Fitting a minibinder to a Mobula phospholipase

The target is 1-phosphatidylinositol 4,5-bisphosphate phosphodiesterase delta-4-like isoform X2, from Mobula.

Target sequence: MKAADLIVDEGIRAMRRGSHLLKVRSPSWMRFRLYKLQKDYQTVWYSSEKICKWARNQTFSIYDIEEVRADHHSEVTLENRSDYNFSIIFKGRKKNLDLVANSAKEAQYWINGLNNLKKYYTRKEWREKNCYMIRYQLEGPNRVKAYVSCPACSRAASSSIAAGLKVPAATSSWMR

Starting minibinder: QDYSRDDLIEMLFDLTEMYFNEGYISEEAYDELIEKIEEVIKSNADKSFFNEGVEALEEAAEEYAAEQ

Co-folded model of the target and the binder:
Amino acid sequence: MKAADLIVDEGIRAMRRGSHLLKVRSPSWMRFRLYKLQKDYQTVWYSSEKICKWARNQTFSIYDIEEVRADHHSEVTLENRSDYNFSIIFKGRKKNLDLVANSAKEAQYWINGLNNLKKYYTRKEWREKNCYMIRYQLEGPNRVKAYVSCPACSRAASSSIAAGLKVPAATSSWMR
Amino acid sequence: QDYSRDDLIEMLFDLTEMYFNEGYISEEAYDELIEKIEEVIKSNADKSFFNEGVEALEEAAEEYAAEQ
């Protein structure tokens, strides 16, 4: 998926508009919060009550997502519809985000949108690593393909997400 | 600064989740604290439960830090 494809994806567009999703905290406690993909297409913000000290932690990054599941263990349903349910499983040590949408279509928009964003950033990371790997080999024996590495980095550099193309070649030599 | 009972319950859930996600408490302590919040939800406890919950959370964090 290319960067331009993110703008036209129906799920991602729905996430940009935002959804009031039911956050399940326990079997007896759940509350709606507004969830909205930010204009960086990388950060999801969600609303909080009047507690200012939590404001810093009211986001998660697509990079933090390990898996998006179409169900969760809470067994909480709206209108007896388990197809309204999805959960976000994060990398590392974070509690799952168990959510209930207002319709199966809304749940599917979020599931598809999150998965497409995850695929985009996974491929972006792979391209950046392969650009690094290609440059390293070319500096050794031959310089035939320098321009091929640059076009991919140039497209990504048109946004803030491209700023991370750093190759610590000197550090790499050191670390050996 | 006039928080409802529901607001204080939500705050306690948020604090407990934050402490676990930041590595300040164990998963066992997290689960125990969630169960205690469930008991508050089912009871007619006055708003003093919030200070008691924060104290329990801080005690769990101190115990976990001592184990590290």

All the structures and binding effects described here are computed predictions, not measurements.

Step 1. Would a binder with F to Y at position 20 and E to K at position 38 be predicted to bind more weakly than the starting design, or more strongly?

Result: More weakly, most likely, and the variant cannot be placed reliably on the target. In the starting design, F20 in the first helix lies against the target's R93 and K95, while E38 in the second helix hydrogen bonds to the target's S26 and S28. Lysine cannot accept those bonds and brings positive charge to an already basic surface, which makes it a plausible culprit, though the tyrosine may contribute. The starting design remains the running best.

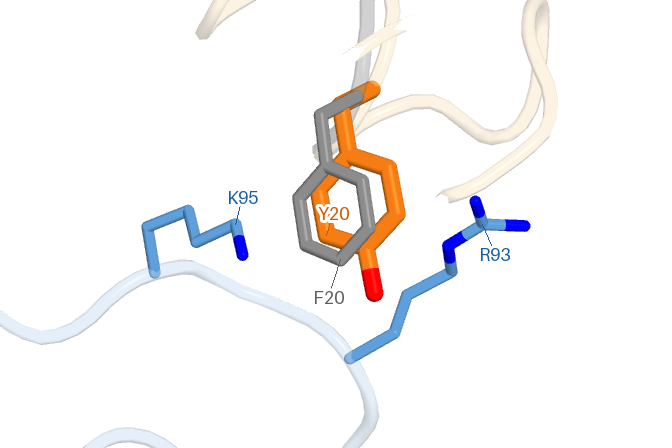
F to Y at position 20 beside the target's R93 and K95, with the old side chain in gray, the new one in orange and target residues in blue. Only one of the repeated predictions is pictured each time, with dashes for its possible hydrogen bonds; the discussion ignores those that don't recur across predictions.

Step 2. What is the verdict on I to L at position 37 with E to Q at position 59: a help, a hindrance, or neither?

Result: A predicted help. Neither position, in the second and third helices respectively, keeps up a contact with the target before or after. The binder does shift, and its I41 now rests against the target's S28. The benefit may come from that reseating, but it cannot be assigned to either substitution. Both are carried forward.

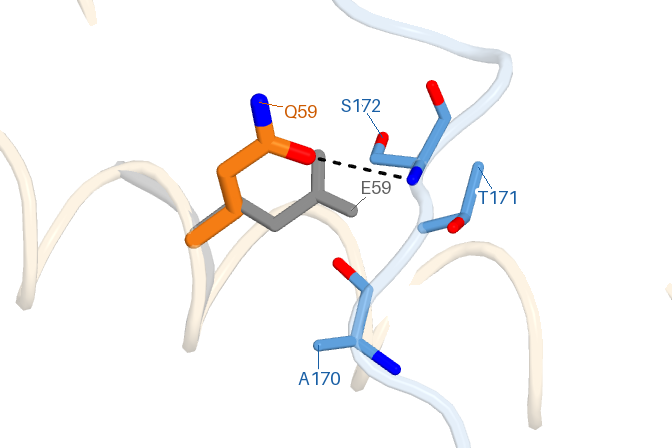
E to Q at position 59, with the old binder overlaid on the new pose, near the target's A170, T171 and S172.

Step 3. Does F to L at position 20, together with E to V at position 22, strengthen predicted binding?

Result: No, predicted binding gets much weaker. The binder's L20 keeps the backbone hydrogen bond to the target's R93 but loses the ring's packing against R93 and K95. Position 22, also in the first helix, has no lasting contact either way. The pose moves, and despite some new packing, the binder's D14, E17 and E27 lose salt bridges to the target's R33, K23 and K95 respectively. A flat ring may suit the long stems of arginine and lysine better than a branched side chain does. The pair is dropped.

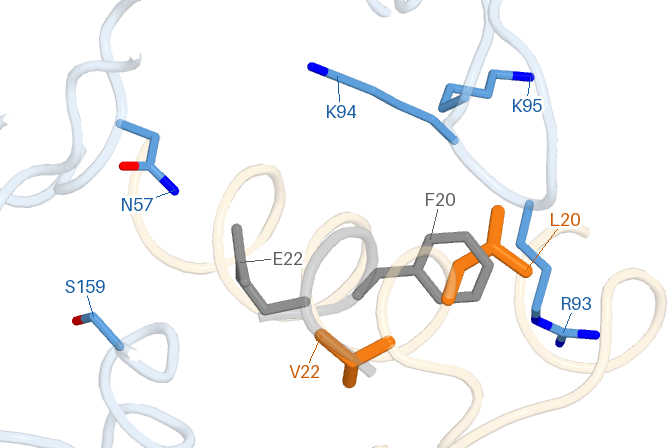
F to L at position 20 and E to V at position 22, with the target's N57, R93, K94, K95 and S159.

Step 4. Would Y to R at position 3 and E to R at position 52 leave computed binding weaker than in the running best, or stronger?

Result: Probably neither; the two are roughly equal. The binder's Y3, in the opening loop, only grazes the target's K50, and R3 gives that up. R52, in the third helix, just reaches the target's W174. In a shifted pose, the binder's L15, I25 and K36 meet the target's C52, V167 and M175, while I41 leaves the target's S28. These exchanges bring no clear gain, so the running best stands.

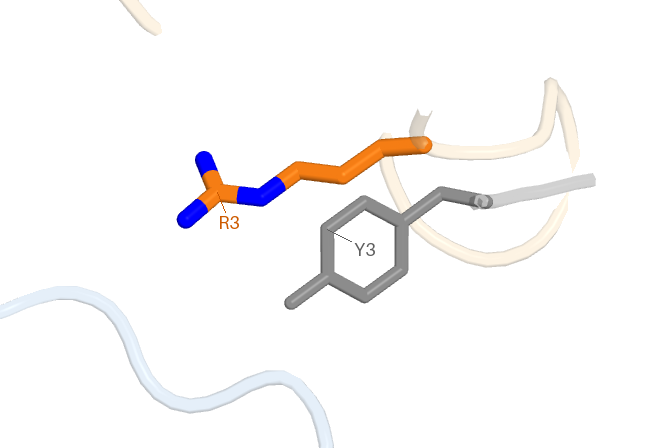
Y to R at position 3, with the old binder overlaid on the new pose and no target residue close enough to draw.

Step 5. Is Y to K at position 24 with E to A at position 62 a help, a hindrance, or neither?

Result: A help, according to the prediction. Position 24 lies in the loop after the first helix and position 62 in the third helix. Neither engages the target consistently, before or after, so the contacts do not explain the gain. Both substitutions join the running best.

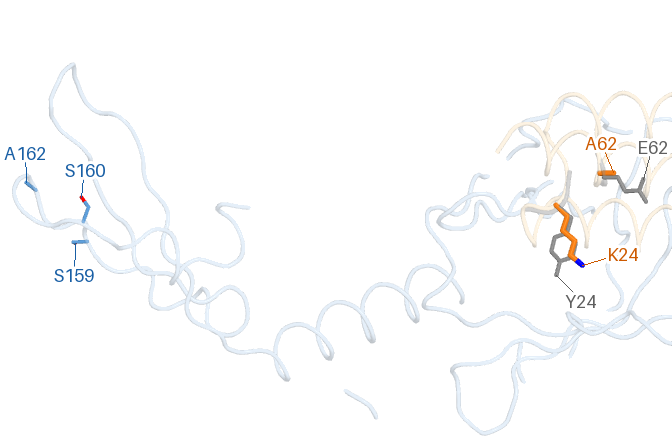
Y to K at position 24 and E to A at position 62, with the target's S159, S160 and A162.

Step 6. Do T to N at position 16 and I to V at position 34 strengthen the binder's modelled hold?

Result: Yes, they strengthen predicted binding. Position 16, in the first helix, stays out of regular contact, and V34, in the second, brushes the target's R25 and S26 just as isoleucine does. The new feature is that the binder's E10 leans against the target's R31. A small adjustment in how the helices sit could account for this, though neither substitution is tested alone. Both are kept.

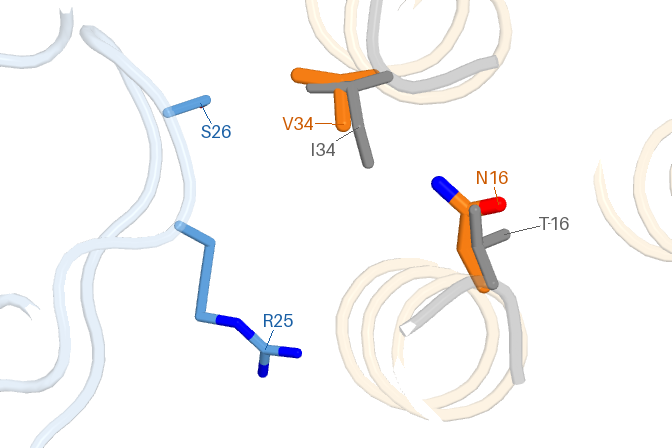
I to V at position 34 and T to N at position 16, with the target's R25 and S26.

Step 7. Would the variant with F to Y at position 20 and I to E at position 41 be expected to bind more weakly than the running best, or more strongly?

Result: Much more weakly, most likely. The binder's Y20 preserves the phenylalanine's contacts and adds a hydrogen bond to the backbone of the target's R93. In the second helix, however, I41 sits against the target's S28 and W29, and E41 hardly reaches them. The binder's D6 and I9 also come away from W29, and its E10 finds other contacts but loses the salt bridge to the target's R25. This points to the cost of putting a charge in the hydrophobic patch around the tryptophan, without clearing the tyrosine. Neither is kept.

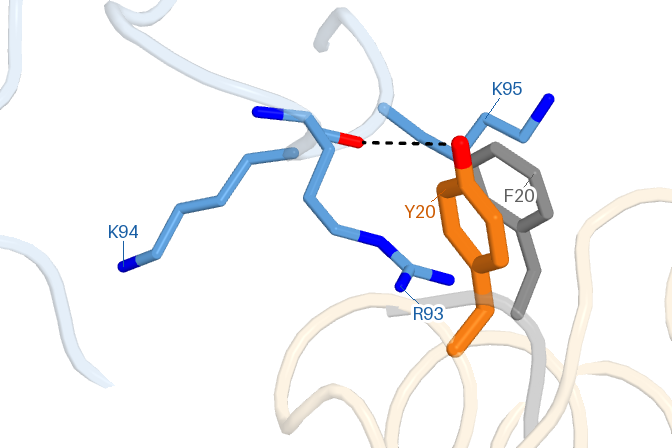
F to Y at position 20, with the target's R93, K94 and K95.

Step 8. How should we judge D to E at position 6 with I to L at position 9: help, hindrance, or neither?

Result: A large predicted hindrance, with no dependable bound arrangement. In the running best, D6 and I9 lie about a turn apart on the first helix, and both press against the target's W29. The substitutions preserve charge and hydrophobicity but alter length and branching, which suggests that shape matters around this ring. The running best is unchanged.

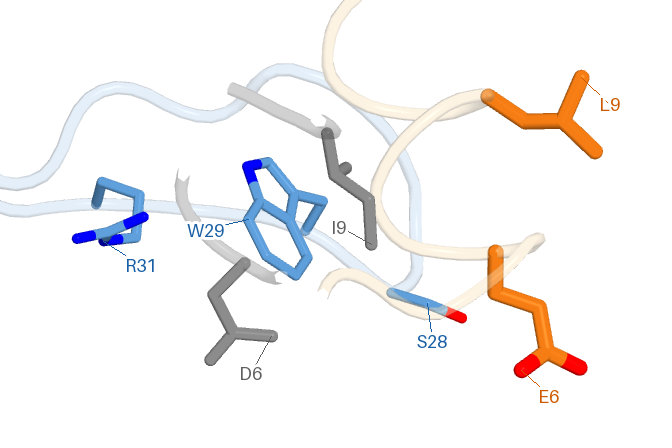
D to E at position 6 and I to L at position 9, overlaid on the earlier pose beside the target's S28, W29 and R31.

Step 9. Does combining F to Q at position 13 with E to K at position 38 strengthen computed binding?

Result: No, binding is expected to be far weaker, and the variant's placement is uncertain. The binder's F13, in the first helix, nestles against the target's R25, S26 and W29, with a backbone hydrogen bond to R25. The binder's E38 fits along the target's S26, P27 and S28, hydrogen bonding to both serines. Glutamine removes a broad nonpolar face and lysine reverses a charge, so either could be responsible. Both are discarded.

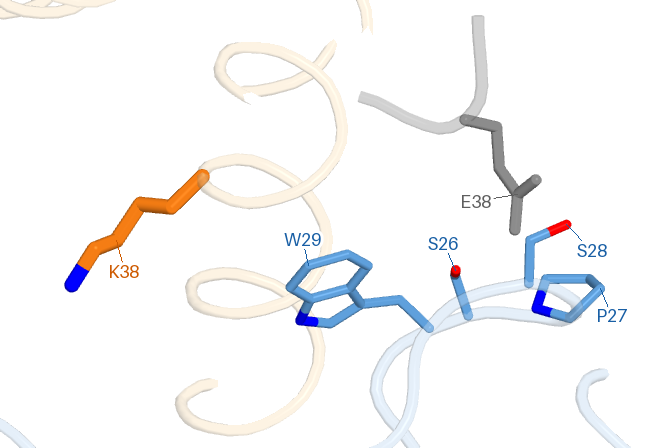
E to K at position 38, overlaid on the earlier pose beside the target's S26, P27, S28 and W29.

Step 10. Would L to K at position 15 and E to D at position 17 be expected to make a weaker binder than the running best, or a stronger one?

Result: Weaker, most likely. Both sit in the first helix. The binder's L15 rests on the target's W54, a contact that K15 almost entirely loses. The binder's E17 forms salt bridges with the target's K23 and R25, whereas D17 holds only R25, presumably because it is shorter. Packing also disappears between the binder's E10 and the target's R31, and between the binder's E38 and the target's S26. The running best stays.

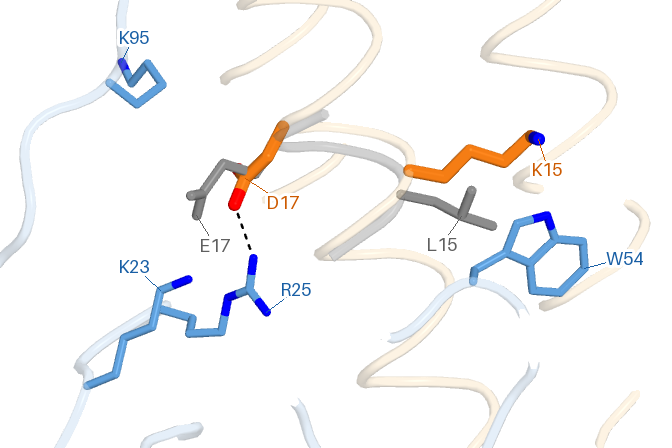
E to D at position 17 and L to K at position 15, with the target's K23, R25, W54 and K95.

Step 11. What is the verdict on E to D at position 17 with F to N at position 20: help, hindrance, or neither?

Result: A major hindrance in the prediction, which yields no trustworthy complex. Aspartate shortens the binder's reach toward the target's K23 and R25, and asparagine removes the ring that covers the target's R93 and K95. Weakening neighboring anchors together may explain the size of the loss. The pair is set aside.

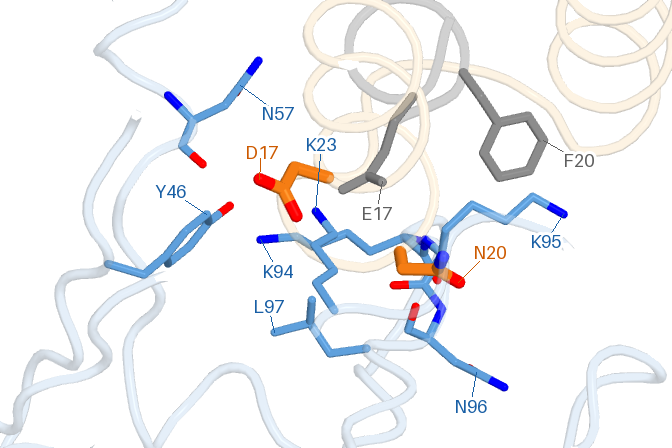
F to N at position 20 and E to D at position 17, overlaid on the earlier pose with target residues including K23, K94 and K95.

Step 12. Is predicted binding strengthened by E to M at position 10 and M to R at position 18?

Result: No, modelled binding gets far weaker, with no settled position for the binder. Its E10 forms salt bridges with the target's R25 and R33 and a hydrogen bond with W29, roles that methionine is poorly equipped to fill. The binder's M18, further along the first helix, skims the target's W54, R56 and N57, so an arginine here might also be repelled by R56. Neither is carried forward.

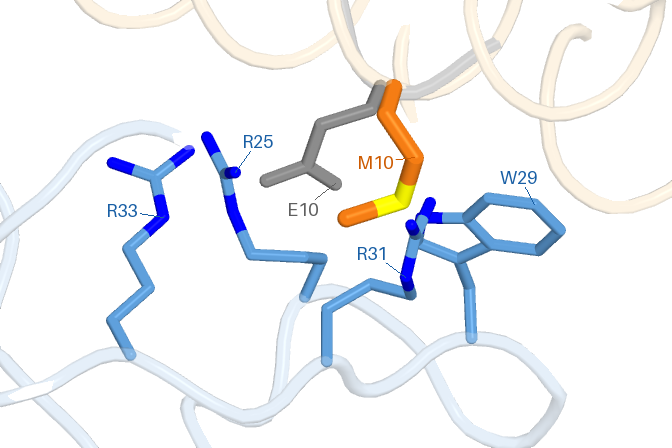
E to M at position 10, overlaid on the earlier pose beside the target's R25, W29, R31 and R33.

Step 13. Would a variant with D to S at position 7 and F to V at position 20 be predicted to bind more weakly than the running best, or more strongly?

Result: Far more weakly, most likely, and the way the variant docks is unclear. The binder's D7, early in the first helix, sits near the like charge of the target's E49 but forms a salt bridge with K50. Serine would remove both the repulsion and the attraction. Valine is probably too small to replace F20 against the target's R93 and K95. The running best holds.

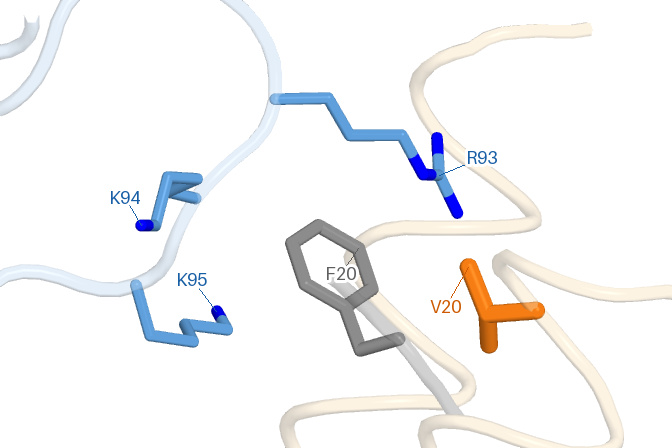
F to V at position 20, overlaid on the earlier pose beside the target's R93, K94 and K95.

Step 14. Does F to H at position 13 with E to K at position 22 count as a help, a hindrance, or neither?

Result: A large computed hindrance, leaving no reliable pose to inspect. Histidine keeps a ring where the binder meets the target's R25, S26 and W29, but a smaller and more polar one. The binder's E22 lies just within reach of the target's R56, where lysine would bring like charges together. Either could hurt, and both are dropped.

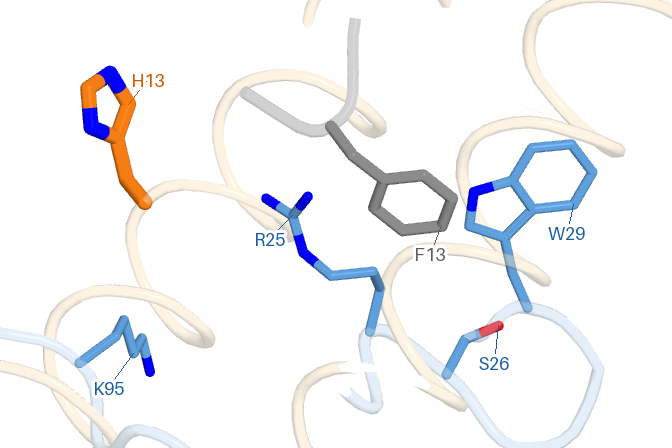
F to H at position 13, overlaid on the earlier pose with the target's R25, S26, W29 and K95.

Step 15. Do F to Y at position 13 and G to M at position 23 strengthen modelled binding?

Result: No, predicted binding is much weaker, and the complex cannot be modelled with confidence. Tyrosine adds a hydroxyl where the binder's F13 meets the target's W29. As with glutamine and histidine, the site may dislike added polarity. But the binder's G23, a loop residue lightly touching the target's R93, may also need glycine's flexibility to make its turn. Neither substitution is kept.

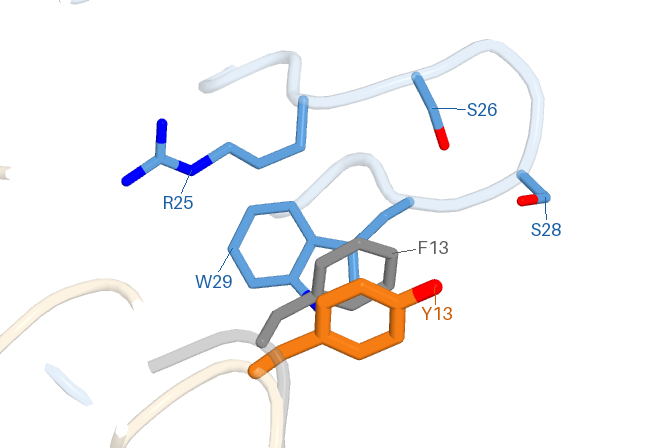
F to Y at position 13, with the target's R25, S26, S28 and W29.

The overall best is the design from step 6, with a confidently modelled interface and far better predicted binding than the start. It carries T to N at position 16, Y to K at position 24, I to V at position 34, I to L at position 37, E to Q at position 59 and E to A at position 62.

Final minibinder: QDYSRDDLIEMLFDLNEMYFNEGKISEEAYDELVEKLEEVIKSNADKSFFNEGVEALEQAAAEYAAEQ

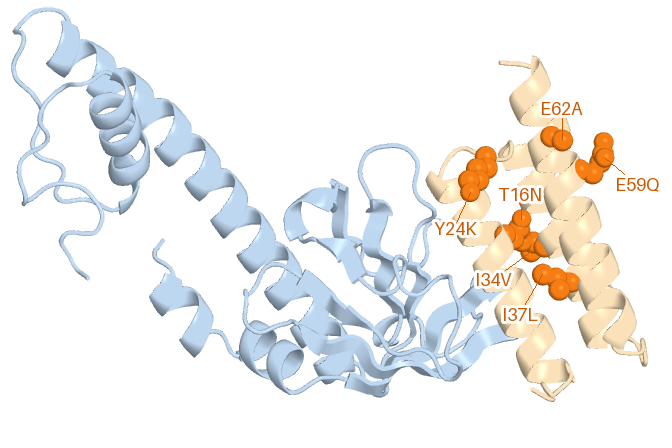
The final complex, with the target in pale blue, the binder in pale orange and side chains that differ from the start as orange spheres.

What does this target want? The predictions favor an acidic first helix facing its basic strands: binder E10 and D14 for the target's R25 and R33, and a full-length glutamate at position 17 for K23 and R25. Beyond these, the binder's D7 and E27 pair with the target's K50 and K95, and its E38 hydrogen bonds to the target's S26 and S28.

They also favor close packing on the target's tryptophans, with binder D6, I9, F13 and I41 around W29, and binder M11 and L15 on W54. The target's loop from R93 to K95 is held by the binder's F20, supported by N21, I25 and Y30.

Substitutions always come in pairs here, so lessons about single positions remain inferences. Still, the predictions argue against replacing the phenylalanines at 13 and 20, neutralizing, shortening or reversing the acidic anchors, charging positions 15 or 41, or reshaping the side chains around the target's W29. Every predicted gain comes from positions with little or no direct contact, while the core of the interface is left in place.